Binding the tail and sheet of a MoaD/ThiS family protein

A phenylalanine in the C-terminal tail marks this site on the target, a MoaD/ThiS family protein from Bacteroidota. The rest of the site is made of strands and loops that mix nonpolar and charged side chains. The binder is a helical miniprotein of 70 residues. Every structure and every verdict on binding here comes from computation, not experiment.

Target sequence: MKIQIRTFGPLTDHLTDTELEYSGEPTIAALRRFLLEQYPAIKPVYFRMALGSRMADDGEEIMDGDEVSLMPPFSGG

Starting binder: PKRNYSKAEKEERGQIGALAVFDELLQMGLTKKEILAISDKFEPIAEKIGLDDDIQKKAFIKSMLKLANQ

Co-folded model of the target and the binder:
Amino acid sequence: MKIQIRTFGPLTDHLTDTELEYSGEPTIAALRRFLLEQYPAIKPVYFRMALGSRMADDGEEIMDGDEVSLMPPFSGG
Amino acid sequence: PKRNYSKAEKEERGQIGALAVFDELLQMGLTKKEILAISDKFEPIAEKIGLDDDIQKKAFIKSMLKLANQ
């Protein structure tokens, strides 16, 4: 499936906005693991994920064409 | 960010940024009323998460106010 990745703040130093070809498990948790494997430099950067226009739980399902935003904390992280 | 965003993309980034920050403030224990009371800090907060142009900041501030009034 194709996932639209959007990055914010310090995450942009390691991963900029991109279209990801993803074939793993269709959950936020599995996508997070895939991203950390493909982009190991972001491992130290704490981030949360938004699915479209809402914050996402790890068990939420993702679908082809979904937009996922990687959000750093504003409070210093 | 270095990428050239459209106006619609900038507005969406502001909206998503507000969603994340508002949720973070609630997780820290602030009420909606307390969040409104710090509205003068919304622009510096937007800058901290990489929303550094006027369109992104305005969309962020508008969305923070909308979320606090729901």

At the start, binder Val21, Glu24, Leu25 and Met28 of helix 1 and Ile45 and Ile49 of helix 2 gather around that phenylalanine, target Phe74. Binder Ile16 and Ala20 lie against target Met71, while binder Arg13 and Leu51 meet target Phe8. Salt bridges join binder Glu12 to target Arg6 and binder Asp23 to target Arg48. All swaps are in the binder, and each trial starts from the best design so far.

Trial 1. With R3K/D23P/I45L, predicted binding is far weaker than for the starting design. No reliable complex emerges. Proline cannot reproduce the salt bridge from binder Asp23 to target Arg48 and probably distorts helix 1, making it a likelier cause than the two conservative swaps.

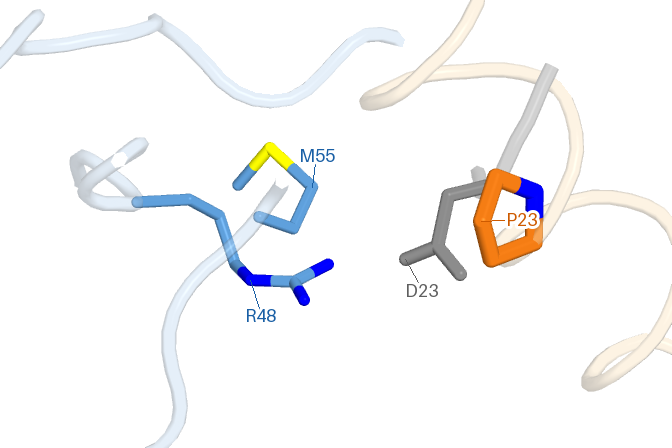
D23P beside target Arg48 and Met55, with the old side chain gray, the new one orange and target residues blue. In every panel, a dashed line is a polar contact in that particular model; the text goes by what most predictions agree on, which may be fewer bonds.

Trial 2. E12H/Q56E is predicted to improve binding, and both swaps are carried forward. Binder Glu12 pairs with target Arg6 but also lies near the like charge of target Glu67. His12 gives up the salt bridge and instead rests on Glu67 and hydrogen-bonds to it. Relief of repulsion plausibly explains the gain, since position 56 in helix 3 makes no lasting contact in either form.

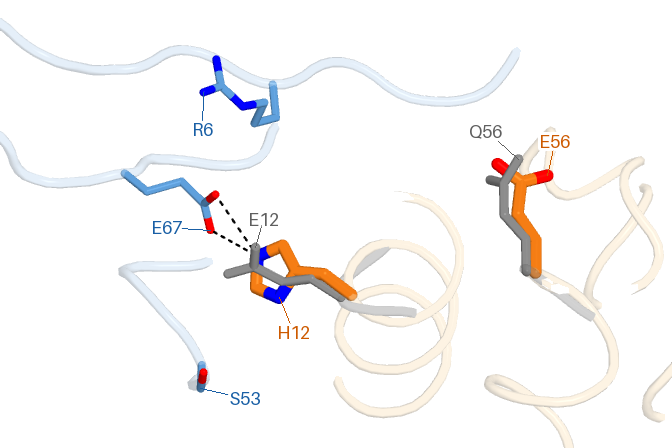
E12H/Q56E with target Arg6, Ser53 and Glu67.

Trial 3. R13L/I16Y/K48R scores far below the best design so far. The variant cannot be placed with confidence. Leucine cannot supply the side-chain hydrogen bond from binder Arg13 to the backbone of target Thr7, and tyrosine may be too large where binder Ile16 fits among target Phe8, Ser53 and Met71. Binder Lys48 only grazes target Phe74, so its swap seems the least suspect.

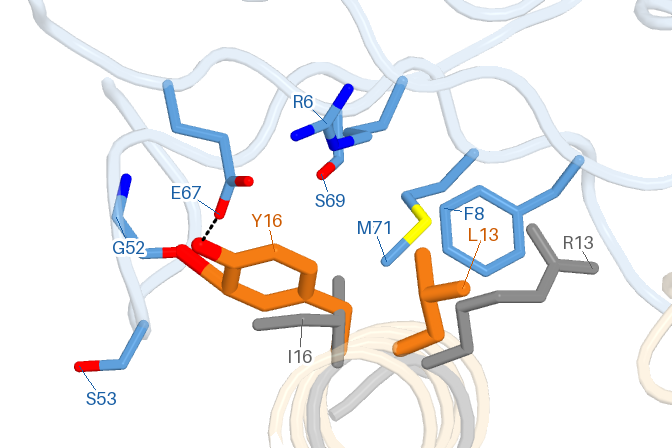
I16Y/R13L with target Arg6, Phe8, Gly52, Ser53, Glu67, Ser69 and Met71.

Trial 4. R13W/V21Q is predicted to be very harmful. With no dependable pose, only the old contacts offer clues. A rigid indole replaces the flexible arginine that reaches target Thr7 and Phe8, and a polar amide replaces the valine against target Phe74. Either could be responsible.

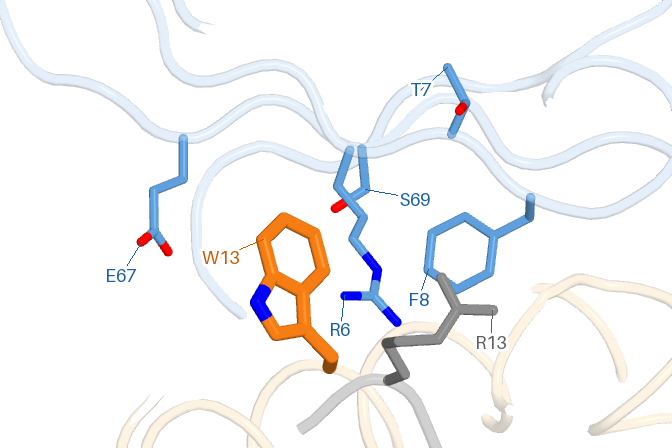
R13W with target Arg6, Thr7, Phe8, Glu67 and Ser69.

Trial 5. Predicted binding is much weaker after V21A/E24D/I45Y. All three new residues still touch target Phe74. Binder Asp24 forms a salt bridge with target Arg48, and binder Tyr45 hydrogen-bonds to the tail's backbone, but the shorter acid loses the bonds that Glu24 makes to target Ser75. Hydrogen bonds from binder Arg13 to target Thr7 and from the binder's Ala20 backbone to target Arg48 also vanish, suggesting that helix 1 sits less well.

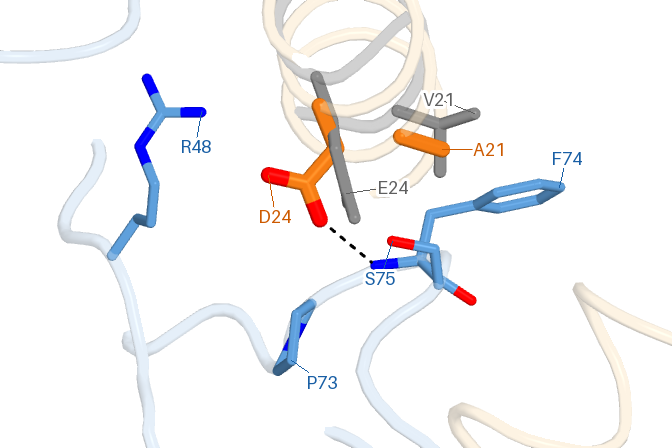
E24D/V21A with target Arg48, Pro73, Phe74 and Ser75.

Trial 6. F22Q/K41E/D54P scores above the best design so far and takes its place. The swaps fall in helices 1, 2 and 3 respectively, and none has a steady contact with the target before or after. The contacts do not explain this gain.

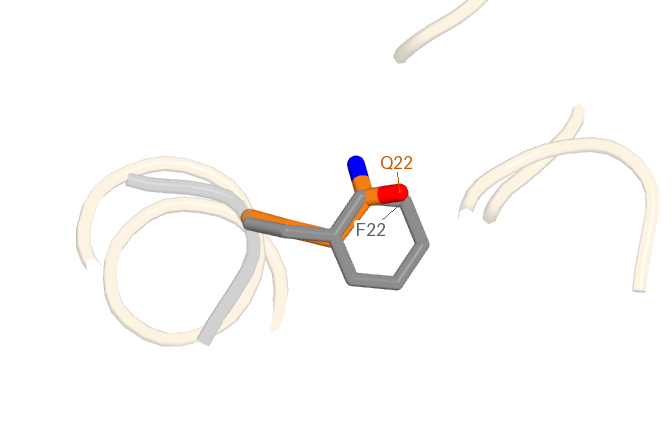
F22Q, with no target residue near enough to be drawn.

Trial 7. V21Y/Q27E is predicted to impair binding. Binder Tyr21 still lies against target Phe74, and binder Glu27 turns a glancing contact with target Arg48 into a salt bridge. Elsewhere, however, binder Arg13 loses its bond to target Thr7, and binder Tyr5 and Leu19 lose their packing against target Asp17 and Ser53. A local gain may be shifting the rest of the interface.

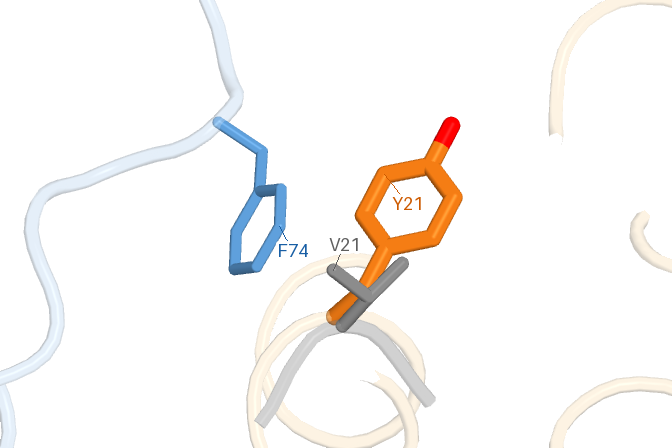
V21Y with target Phe74.

Trial 8. D23P/I45W makes predicted binding far weaker. Binder Asp23 pairs with target Arg48 and leans on target Met55, whereas Pro23 holds neither. Binder Trp45 keeps contact with target Phe74, but binder Glu24 loses a hydrogen bond to target Ser75. As in trial 1, proline within helix 1 is a likely cause, although both trials also alter position 45.

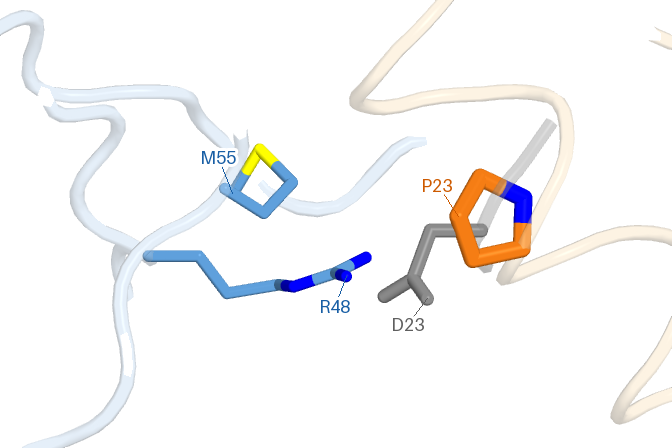
D23P with target Arg48 and Met55.

Trial 9. P1M/A20F/V21Y scores below the best design so far. Binder Ala20 sits against target Met55 and Met71, and Phe20 spreads further, to target Arg48, Met49, Ala50, Ser69 and Phe74. Yet its backbone hydrogen bond to Arg48 is gone, binder Ile16 leaves target Ser53 and Met71, and binder Arg13 releases target Thr7. The ring may wedge helix 1 away from the sheet. Position 1 makes no steady contact, but Tyr21, still on target Phe74, could share the blame.

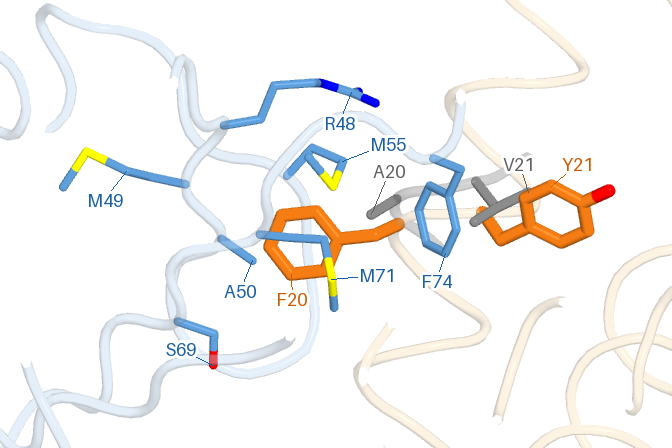
A20F/V21Y with target Arg48, Met49, Ala50, Met55, Ser69, Met71 and Phe74.

Trial 10. With R3P/Q15L/E43V, predicted binding is stronger, and all three swaps are kept. In the binder's N-terminal loop, Pro3 stays against target Asp17 but gives up the salt bridge made by Arg3. Binder Leu15 now brushes target Ser53, and position 43 stays out of contact. Proline may steady the loop and leucine may favor the helix, but no single swap can be credited.

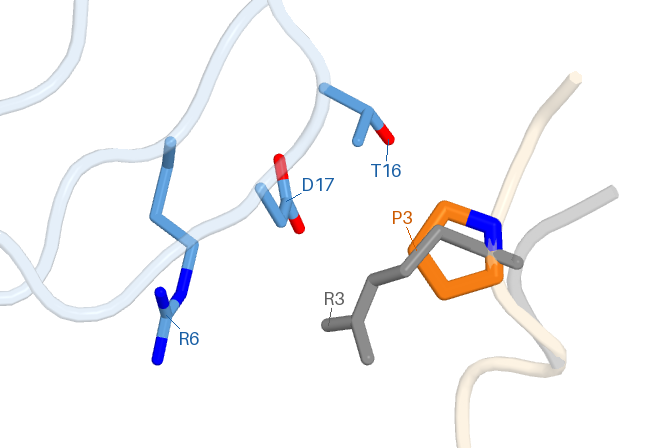
R3P with target Arg6, Thr16 and Asp17.

Trial 11. L19V/L25E/M28L is predicted to impair binding severely. No convincing complex is found. Beforehand, binder Leu19 rests on target Ser53, binder Leu25 rests on target Phe74, and binder Met28 only skims the tail. Placing a carboxylate against the Phe74 ring is probably costly, and valine's low helix propensity may add to the damage.

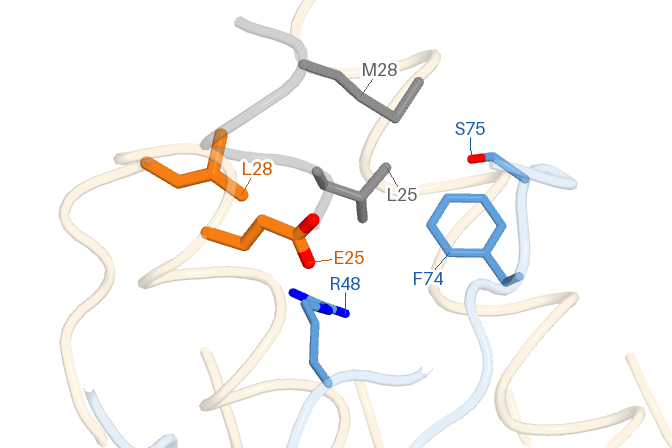
L25E/M28L, laid onto the earlier design's pose, with target Arg48, Phe74 and Ser75.

Trial 12. E24F/Q27F/I49S scores far below the best design so far. Binder Glu24 pairs with target Arg48 and hydrogen-bonds to the backbone of target Phe74 and Ser75 and to the Ser75 side chain. Phe24 retains only packing against Phe74, and binder Phe27 finds no steady partner. Binder Ser49 loses both the packing of Ile49 against target Pro72 and Phe74 and its backbone hydrogen bond with target Gly9. Two anchors appear to go at once.

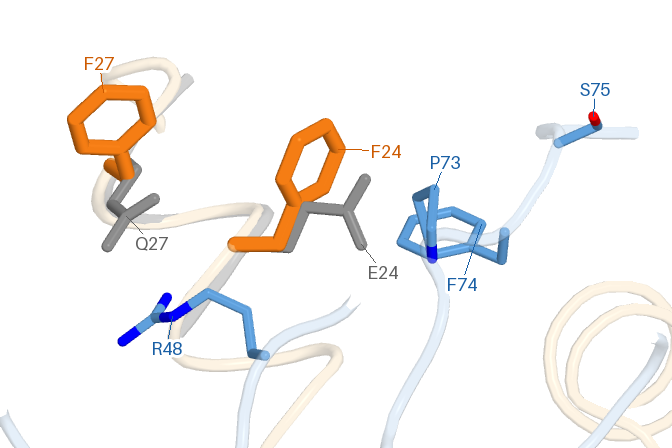
E24F/Q27F with target Arg48, Pro73, Phe74 and Ser75.

Trial 13. R13N/E24P/L51Y is predicted to be highly harmful. The binder has no trustworthy placement. Proline removes the Glu24 carboxylate and may bend helix 1, asparagine is probably too short to reach target Thr7, and tyrosine alters the loop residue that meets target Phe8. These effects cannot be separated.

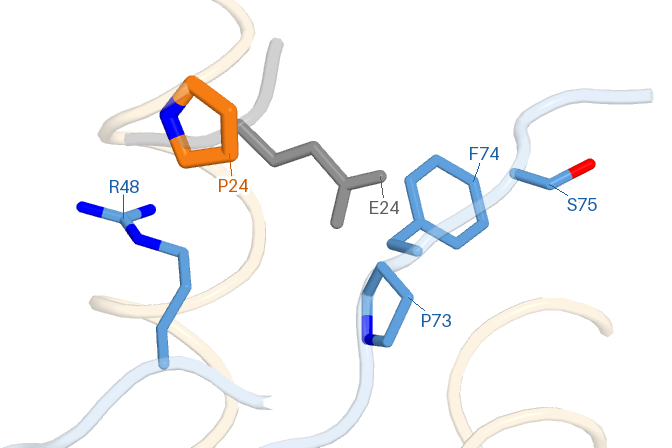
E24P with target Arg48, Pro73, Phe74 and Ser75.

Trial 14. Predicted binding is far weaker with P1Y/E24K/M28Y. Binder Lys24 still touches target Phe74, but it loses the hydrogen bonds to the tail and brings a positive charge near target Arg48. Neither tyrosine keeps the faint contacts of the residue it replaces, and binder Pro3 leaves target Asp17. The charge reversal is the most evident liability.

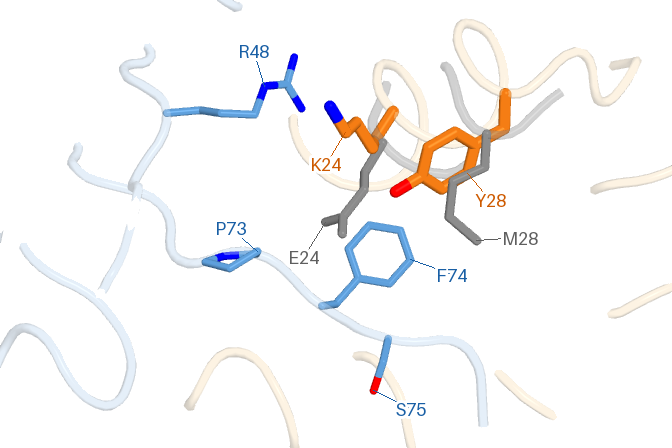
E24K/M28Y with target Arg48, Pro73, Phe74 and Ser75.

Trial 15. Y5K/Q27Y/I49F is predicted to impair binding greatly. Binder Phe49 keeps the contacts of isoleucine and adds target Phe8 and Met71, while binder Tyr27 makes none that last. Binder Lys5 trades tyrosine's packing and hydrogen bond at target Asp17 for a salt bridge. Binder Pro3 also leaves Asp17, and binder Ala20 loses its backbone bond to target Arg48. A loosened N-terminal loop may outweigh the added contacts.

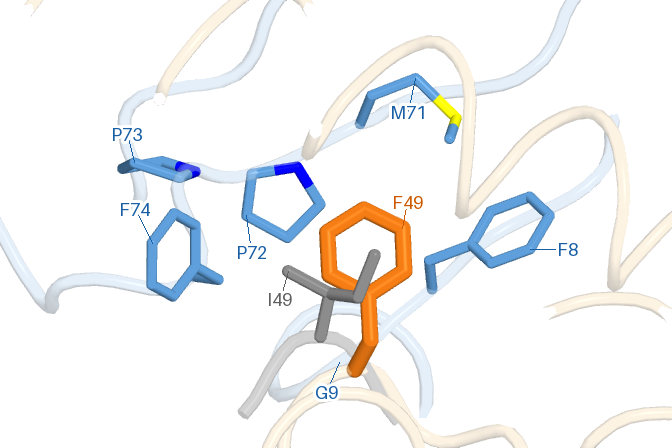
I49F with target Phe8, Gly9, Met71, Pro72, Pro73 and Phe74.

Trial 16. Y5K/A20V/I49M scores far below the best design so far. Binder Met49 preserves the contacts of Ile49, and binder Val20 still meets target Met55 and Met71 but lacks the backbone bond to target Arg48. Binder Lys5 scarcely reaches target Asp17, and binder Pro3 again lets go of it. The parallel with trial 15 suggests that Tyr5 holds this loop in place, though Y5K is never tested alone.

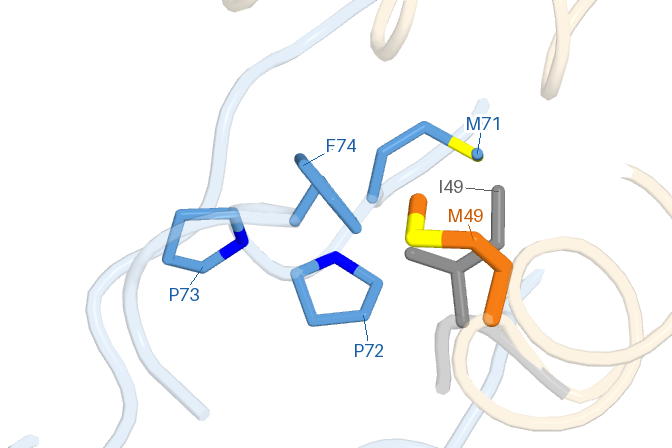
I49M with target Met71, Pro72, Pro73 and Phe74.

Trial 17. E24K/Q27M/I49V gives weaker predicted binding. Binder Lys24 keeps only packing against target Phe74, and binder Met27, like glutamine, just grazes target Arg48. Binder Val49 stays on Phe74 but loses target Pro72 and the backbone bond with target Gly9. The lost polar bonds probably account for the decline, but the contacts do not clearly show why it is smaller than in trial 14.

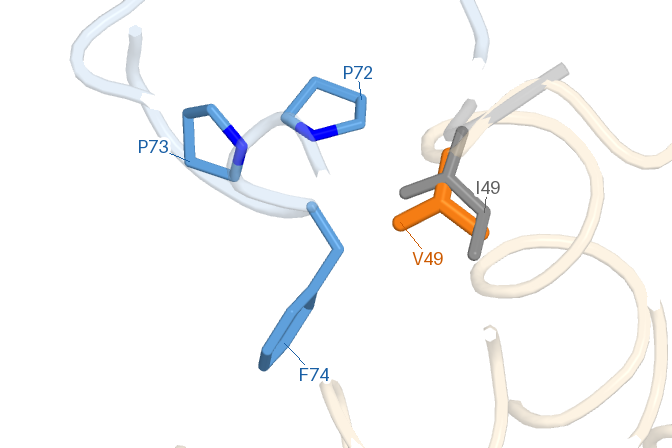
I49V with target Pro72, Pro73 and Phe74.

The best design overall is that of trial 10, which carries R3P/E12H/Q15L/F22Q/K41E/E43V/D54P/Q56E. It scores far above the starting design, and its interface is predicted with confidence.

Final binder: PKPNYSKAEKEHRGLIGALAVQDELLQMGLTKKEILAISDEFVPIAEKIGLDDPIEKKAFIKSMLKLANQ

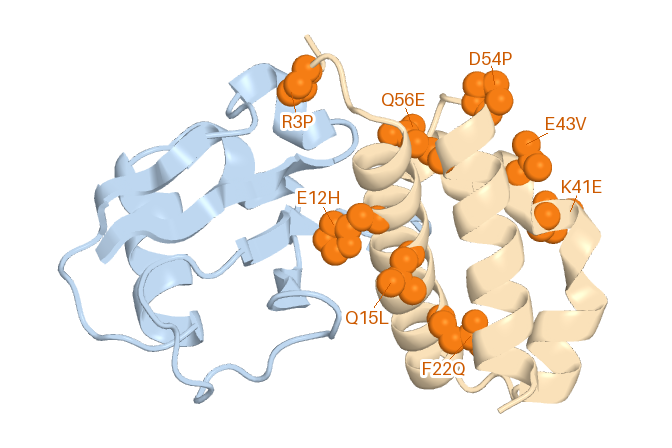
The whole final complex, with the target pale blue, the binder pale orange and side chains that differ from the start as orange spheres.

The predictions favor an aliphatic pocket around target Phe74, formed by binder Val21, Leu25, Ile45 and Ile49, with the backbone of Ile49 bonded to target Gly9. Beside it they favor acids, binder Asp23 and Glu24, to pair with target Arg48, the glutamate also gripping the tail through Ser75. Across the sheet they favor a small binder Ala20 over target Met55 and Met71, nonpolar binder Ile16, Leu19 and Leu51, binder Arg13 reaching the backbone of target Thr7, and histidine over glutamate at binder position 12, near target Glu67. Binder Pro3 and Tyr5 cover target Asp17.

Because the swaps come in groups, these preferences are inferences. The predictions weigh against proline in helix 1, a charge in the Phe74 pocket, lysine at binder positions 5 and 24, and extra bulk at binder positions 16, 20, 21 and 45, even where the larger side chain makes new contacts.